# Mutations in a minibinder against segregation and condensation protein B

The target was segregation and condensation protein B from *Lachnoclostridium phytofermentans*.

Target sequence: MEIKKLEAMIEAILFTMGEAVEVERIASALDHDVDTIRKIIHNMMDRYEGDERGIKIIELDNSFQMCTKAQMYEAIVKIAHVPKKHILTDVLLESLSIIAYKQPITKQQIESIRGVKSDHAVNKLVEYNLVCEVGRMDAPGRPILFGTTEDFLRNFGIASLEDLPVVAPEKVADFKMEAEEEVQLQLDI

Starting binder: MSAKEILEEALKMAKLQFKIYREMLLILYDQEDDDEDQSDDDLSEEDREIKKQVIEKFKTKSLDEKNKTADIYMKYMKQYFYLIVLKLQ

Predicted structure:
């Protein structure tokens, strides 16, 4: 099969699905090996980087997804009902911080730290793709262990979990002062 | 002032700034706040008034100024995240 026809089929699959598709599923559907499909998609990603295209392909673990480029957002919202942005609540941010620094962790362990039931918060974080199942604990019932995703890393602008800071106590006063100064700037006082 | 007291005051400020950031995002993305988990009940009366005034001024900004302001405020979400972790230690 010609590479250009294979690219057209991949484009159609990603366009139709609208969500992340595992490269193994794409390879199986097109009857090719995974490494070949991955290389073809990476070449397609490079071609989509040109500013004459309003769409791109992103890679998430072993999956690929077609989406619009961020700079097109202003035009798109004038015409279409854009899906809601996942805006974090303070409850979700609290639970996310616990998972980020204590992972791998179970729901029961999160609840122990928070002092309240956390099913809703964990389920929402999974829905937002900031948290995922990373394994099961070797204990009765084999409870699910949760951890953060690559989307979490992107939202916090860090390359890996090793880059999560240990927050130094001496920085706390700096954070407080910065926040107080920002309020003054916004209120022109 | 003790280190514990400084952390609690920083958390209080970070919480206020995060709630402001969240409201800025709702405005920028034209979304209604229908999340049941979110309220301002844990803010002081003074902090609720500060938030109200900052948001009122934010609404008068141009779209370009709104985007720049929200980008600055993203760091306060990160600060709140990190301060929560420090409190857990």
């Amino acid at each position: 099969m010609e590479i250009k026809k294979l690219e057209a089929m991949i484009e159609a699959i990603l366009f139709t699905m609208g969500e992340a598709v595992e490269v193994e599923r794409i390879a199986s559907a097109l009857d090719h090996d995974v490494d070949t499909i991955r290389k073809i998609i990476h070449n397609m990603m490079d071609r989509y980087e040109g500013d004459e295209r309003g769409i791109k392909i992103i890679e998430l673990d072993n999956s690929f997804q077609m989406c619009t480029k961020a700079q097109m957002y202003e035009a798109i919202v004038k015409i279409a009902h854009v899906p809601k942005k996942h805006i974090l609540t303070d409850v979700l941010l609290e639970s996310l911080s616990i998972i980020a620094y204590k992972q791998p962790i179970t729901k029961q362990q999160i609840e122990s730290i928070r002092g309240v039931k956390s099913d809703h918060a964990v389920n929402k974080l999974v829905e937002y793709n900031l948290v995922c199942e990373v394994g099961r604990m070797d204990a009765p019932g084999r409870p699910i262990l949760f951890g953060t995703t690559e989307d979490f890393l992107r939202n916090f602008g860090i390359a890996s979990l090793e880059d999560l800071p240990v927050v130094a106590p001496e920085k706390v006063a700096d954070f407080k002062m910065e926040a107080e100064e920002e309020v003054q700037l916004q209120l022109d006082i | 002032m003790s280190a514990k007291e400084i952390l609690e005051e920083a958390l209080k400020m970070a919480k206020l700034q995060f709630k402001i950031y969240r409201e800025m995002l709702l405005i920028l993305y034209d979304q209604e706040d229908d999340d049941e988990d979110q309220s301002d009940d844990d803010l002081s009366e003074e902090d609720r008034e500060i938030k109200k005034q900052v948001i009122e001024k934010f609404k008068t900004k141009s779209l370009d100024e709104k985007n720049k302001t929200a980008d600055i405020y993203m760091k306060y979400m990160k600060q709140y995240f990190y301060l929560i972790v420090l409190k857990l230690q």

All structures and outcomes here were computed predictions, and none was measured in an experiment.

## Step 1: Q17I/K19R/M74Q/F81M

The Q17I/K19R/M74Q/F81M variant was predicted to bind more tightly than the start and became the running best. In binder helix 1, I17 gave up a hydrogen bond to the target's A179 backbone and lay against A179 and E182, while R19 preserved the salt bridge to target D90. In helix 3, Q74 gained a hydrogen bond to the target's N155 backbone. The flexible M81 touched less of the target than phenylalanine had, but retained S97, Y101, F152 and F156. No single mutation could be given the credit.

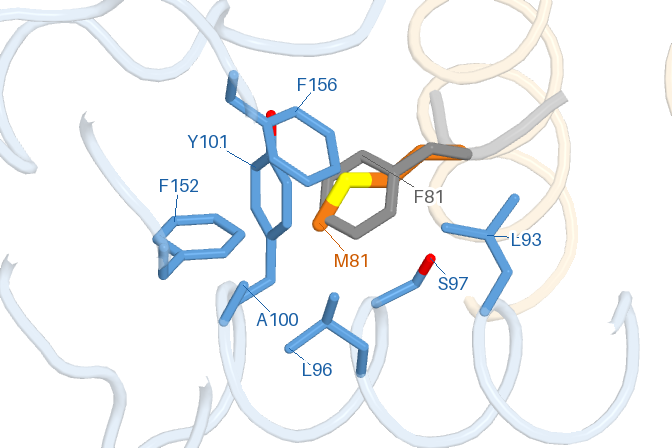
F81M, with the old side chain in gray, the new in orange, and target residues including S97, Y101, F152 and F156 in blue. In every panel, a dashed line is a polar contact in that particular model; only those that persist from model to model count as bonds in the text.

## Step 2: F18W/Q89Y

The predicted affinity of F18W/Q89Y was about the same as that of the running best, so the pair was not kept. In helix 1, W18 stayed against target L93, exchanged T89 for L88 and hydrogen-bonded to D90. At the binder's C-terminus, Y89 reached target K102 and I113. These new contacts brought no evident net benefit.

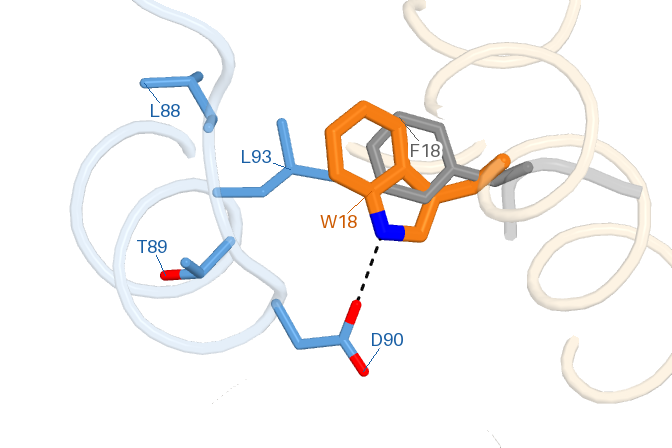
F18W beside target L88, T89, D90 and L93.

## Step 3: V54I/Q79K

V54I/Q79K made little difference to modelled binding and was set aside. In helix 2, isoleucine met the same target residues as valine, Q186 and L187. In helix 3, K79 remained against target F175 and replaced a hydrogen bond to E178 with a salt bridge, perhaps an even trade given the cost of stripping water from charged groups.

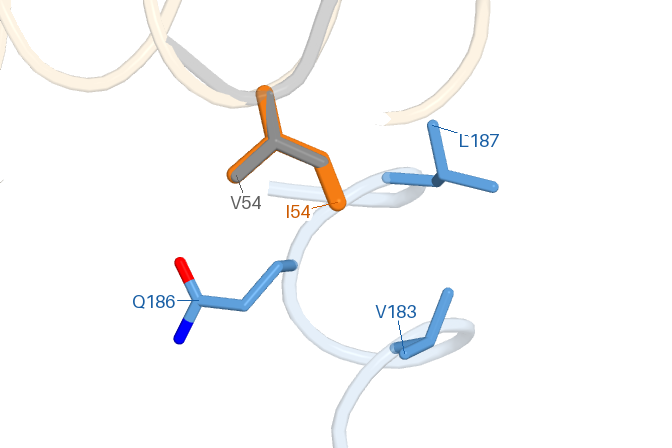
V54I near target V183, Q186 and L187, with the old binder laid onto the new pose.

## Step 4: Y73V

The Y73V variant was predicted to bind less tightly than the running best and was dropped. The binder's tyrosine, in helix 3, had hydrogen-bonded to the backbone of target L88, whereas valine made no lasting target contact. The position seemed to need tyrosine's reach or hydroxyl, although valine's poor fit in helices might also have mattered.

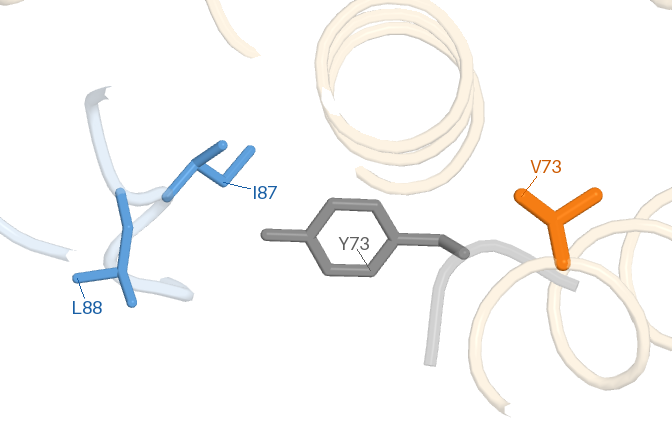
Y73V with target I87 and L88.

## Step 5: Y76N/K78F/Y82E/L83R

The computed affinity of Y76N/K78F/Y82E/L83R was far lower than that of the running best, and these helix 3 mutations were discarded. Binder Y76 had lain along target E178, A179 and E182, while N76 met L185 instead. E82 formed a salt bridge with target K171 but lost tyrosine's contacts with P165 and F175, and R83 lost target V172. F78 spread across target F156, I158, L164 and P165.

Replacing large, mostly nonpolar side chains with polar ones plausibly undermined the packing. However, the binder also adopted a different pose, which made individual contacts hard to interpret.

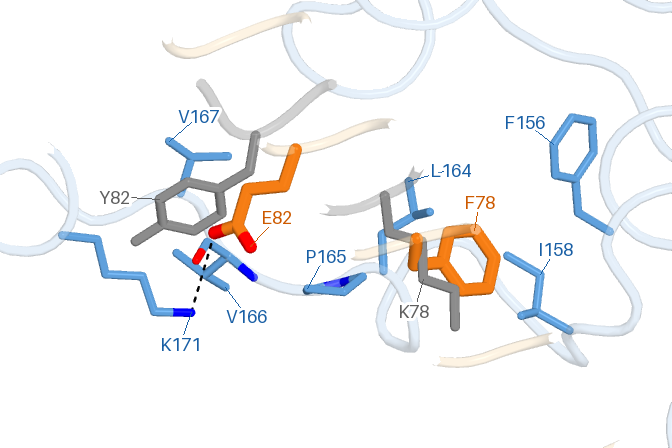
Y82E and K78F among target F156, I158, P165, V167 and K171.

## Step 6: Q31E/E36Y/Q53F/K61T

Q31E/E36Y/Q53F/K61T impaired predicted binding and was not carried forward. In the binder's loops, E31 lost glutamine's hydrogen bond to the target's K85 backbone, T61 lost lysine's bond to target Q186, and residue 36 moved from target L92 to H120. In helix 2, F53 settled against target L187. The lost interactions may have outweighed this packing, but their effects could not be separated.

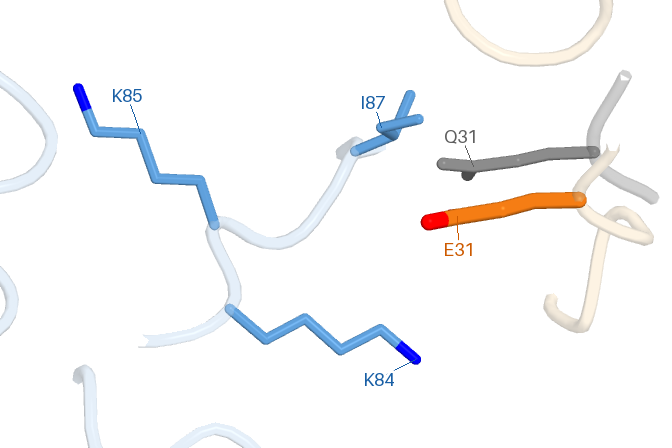
Q31E near target K84, K85 and I87.

## Step 7: K78L

The K78L variant was predicted to bind more tightly than the running best and replaced it. In helix 3, lysine had rested on target F156 and hydrogen-bonded to its backbone. Leucine gave up that bond but touched both F156 and P165, suggesting that this nonpolar patch preferred hydrocarbon to charge. Phenylalanine had reached the same patch in step 5, where the accompanying mutations could have masked any benefit.

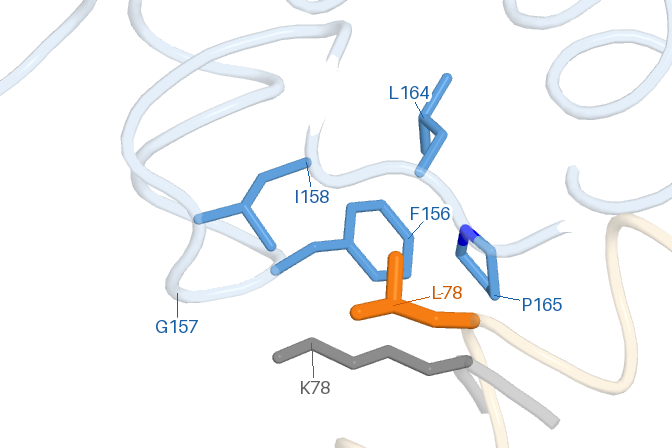
K78L beside target F156, I158, L164 and P165.

## Step 8: I6E/A14G

The modelled affinity of I6E/A14G was higher, making it the running best. Both helix 1 positions loosened their contacts: E6 only grazed target V172 and A173, and G14 scarcely reached target F175. Elsewhere, binder M13, F18 and M77 gained contacts with target K176, L88 and F156, respectively. The helix may have settled differently, but the local contacts did not explain the gain.

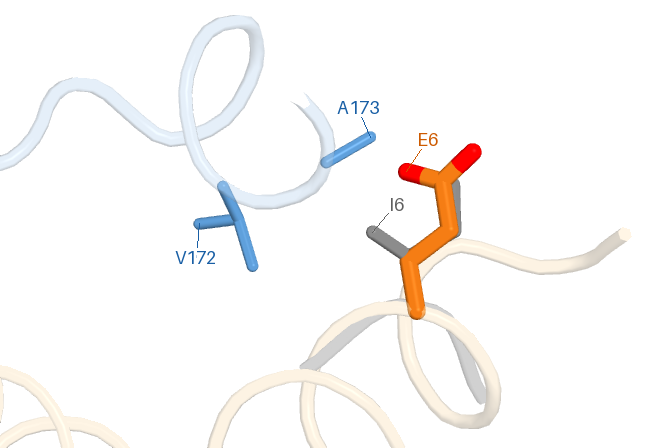
I6E near target V172 and A173.

## Step 9: L28I/Q74R

L28I/Q74R left predicted binding essentially unchanged and was not kept. In helix 1, L28 had only brushed target Y73, and isoleucine made no stable contact. Binder R74 stayed against target F156 without the bond to the N155 backbone, which suggested that this bond was dispensable.

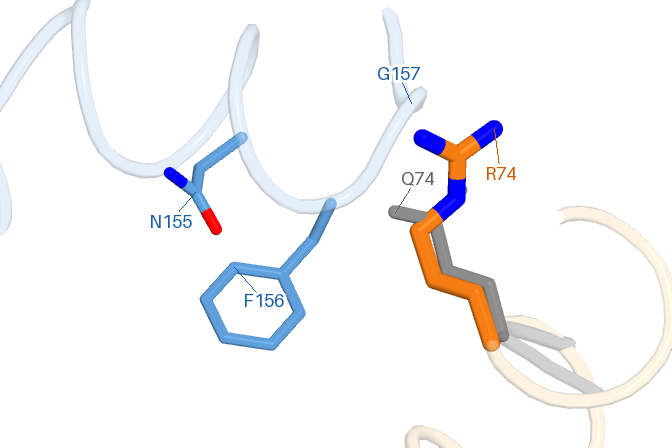
Q74R with target N155, F156 and G157.

## Step 10: Y82M

The Y82M variant was expected to bind about as tightly as the running best, so tyrosine stayed. Its ring had contacted target Y101, V166 and V167, while methionine lay against P165 and V167. Nonpolar bulk apparently sufficed at this helix 3 position, even without a ring.

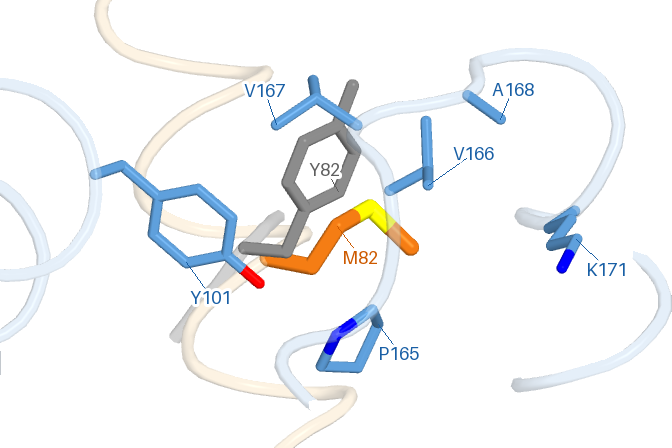
Y82M among target Y101, P165, V166 and V167.

## Step 11: L28M

The computed affinity of L28M roughly matched that of the running best, and leucine was retained. Like isoleucine in step 9, methionine found no consistent partner on the target, as might be expected at the interface's edge.

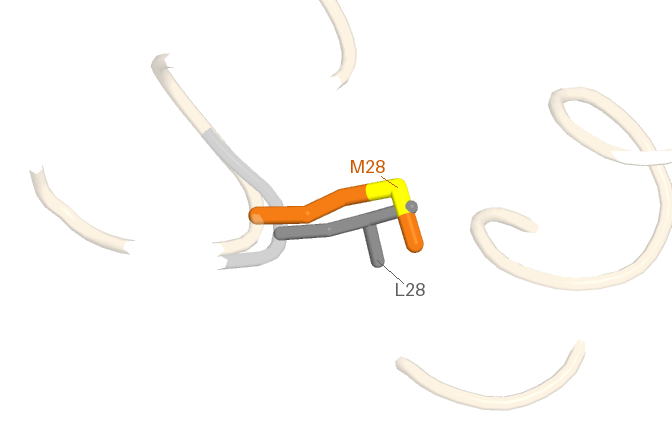
L28M, with no target residue close enough to be drawn.

## Step 12: L26M

L26M had little effect on modelled binding and was set aside. Both side chains reached from helix 1 to target I87, so two similarly sized hydrophobic residues appeared interchangeable here.

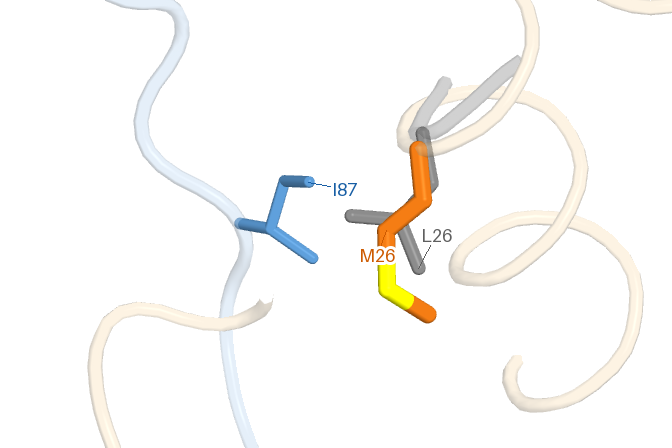
L26M beside target I87.

## Step 13: Y29V/Q74Y

The Y29V/Q74Y variant was predicted to bind less tightly than the running best and was dropped. Binder Y29, in helix 1, had rested against target Y73 and K85, whereas valine merely skimmed I87. Binder Y74 kept contact with target F156 and hydrogen-bonded to the F156 and G157 backbones. Losing the ring at position 29 seemed the likelier cause, though neither mutation was tested alone.

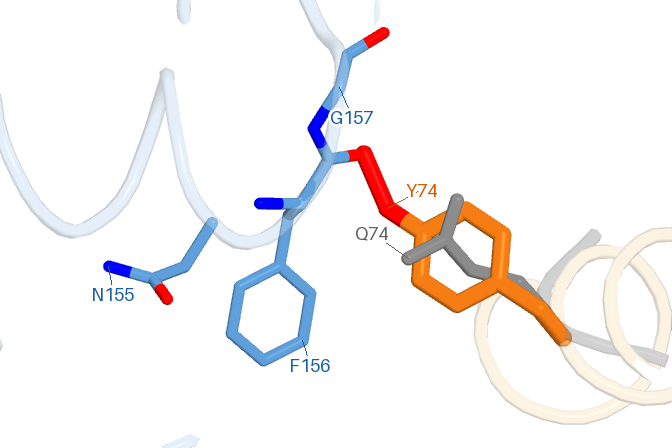
Q74Y with target N155, F156 and G157.

## Step 14: R22D/T69N

The predicted affinity of R22D/T69N was lower, so the running best stood. In helix 1, D22 still touched target I87 but lost arginine's hydrogen bond to the L88 backbone. In helix 3, N69 gained a bond to target Q186. Aspartate's short, negative side chain cannot donate hydrogen bonds as arginine's does, a possible reason for the pair's decline.

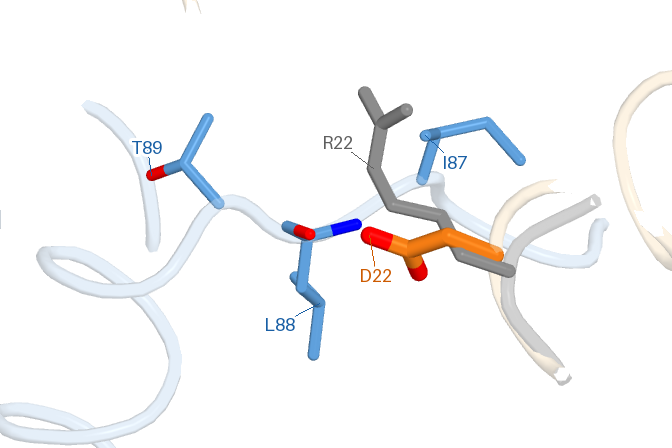
R22D near target I87, L88 and T89.

## Step 15: Q31V/Q38M/Y76L/M77V

Q31V/Q38M/Y76L/M77V made no clear difference to computed binding and was not adopted. Binder loop residues V31 and M38 lost hydrogen bonds to target K85 and D90, respectively, though M38 lay against T89 and D90. In helix 3, L76 retained target F175, E178 and E182, while residue 77 switched from target F156 to L93. Leucine preserved much of the packing that asparagine had lost in step 5, which may have helped it be tolerated.

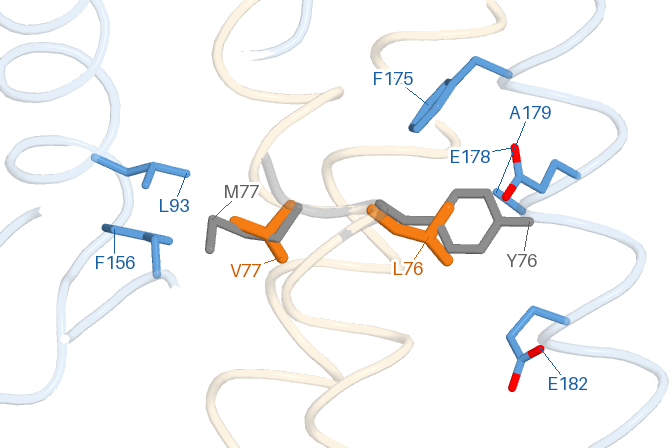
Y76L and M77V among target L93, F156, F175, E178 and E182.

## Step 16: L28I/Q79K

The L28I/Q79K variant was predicted to bind about as tightly as the running best and was not kept. Binder I28 remained at the fringe of target Y73. K79 kept target P165, V167 and F175 and added a salt bridge to E178, again with no apparent advantage.

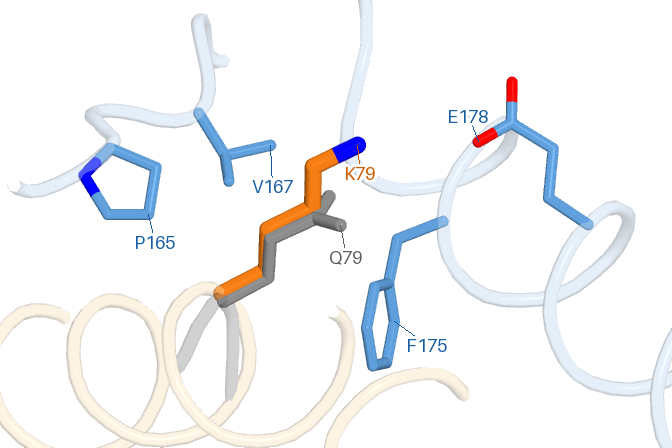
Q79K with target P165, V167, F175 and E178.

## The overall best design

The best design carried I6E/A14G/Q17I/K19R/M74Q/K78L/F81M, from steps 1, 7 and 8. It was predicted to bind far better than the start, with a confidently modelled interface.

Final binder: MSAKEELEEALKMGKLIFRIYREMLLILYDQEDDDEDQSDDDLSEEDREIKKQVIEKFKTKSLDEKNKTADIYQKYMLQYMYLIVLKLQ

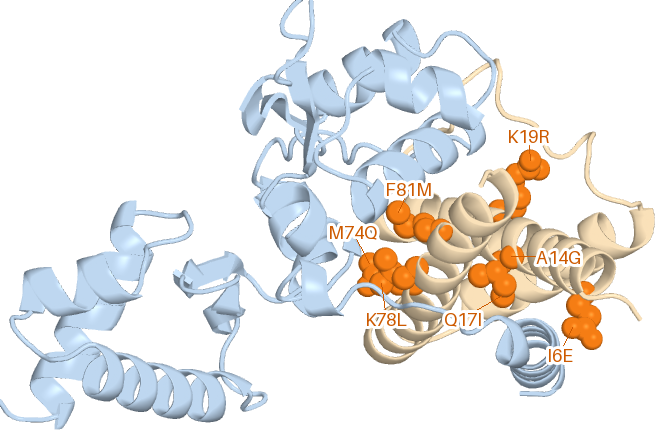
The final complex, with the target in pale blue, the binder in pale orange and side chains that differ from the start as orange spheres.

## What this target wants from a binder

The predictions favored a largely nonpolar face on binder helix 3. L78 against target F156 and P165 was the only gain traced to a single mutation. Binder M81, I84, V85 and L88 covered the target helix from L93 to Y101. Binder positions 76 and 82 suited bulky side chains, either tyrosine or an aliphatic substitute (leucine at 76, methionine at 82), while position 73 favored tyrosine over valine.

Along the target's K84–D90 stretch, the best model placed hydrophobic binder residues at 18, 25 and 26, a tyrosine at 29, and arginines at 19 and 22 for a salt bridge and a backbone hydrogen bond.

The predictions disfavored variants that made binder positions 76, 82 and 83 polar, shortened Y29, or put acidic residues at 22 or 31, although each of these warnings came from combined mutations. Changing position 28 or adding a salt bridge to target E178 offered no predicted gain.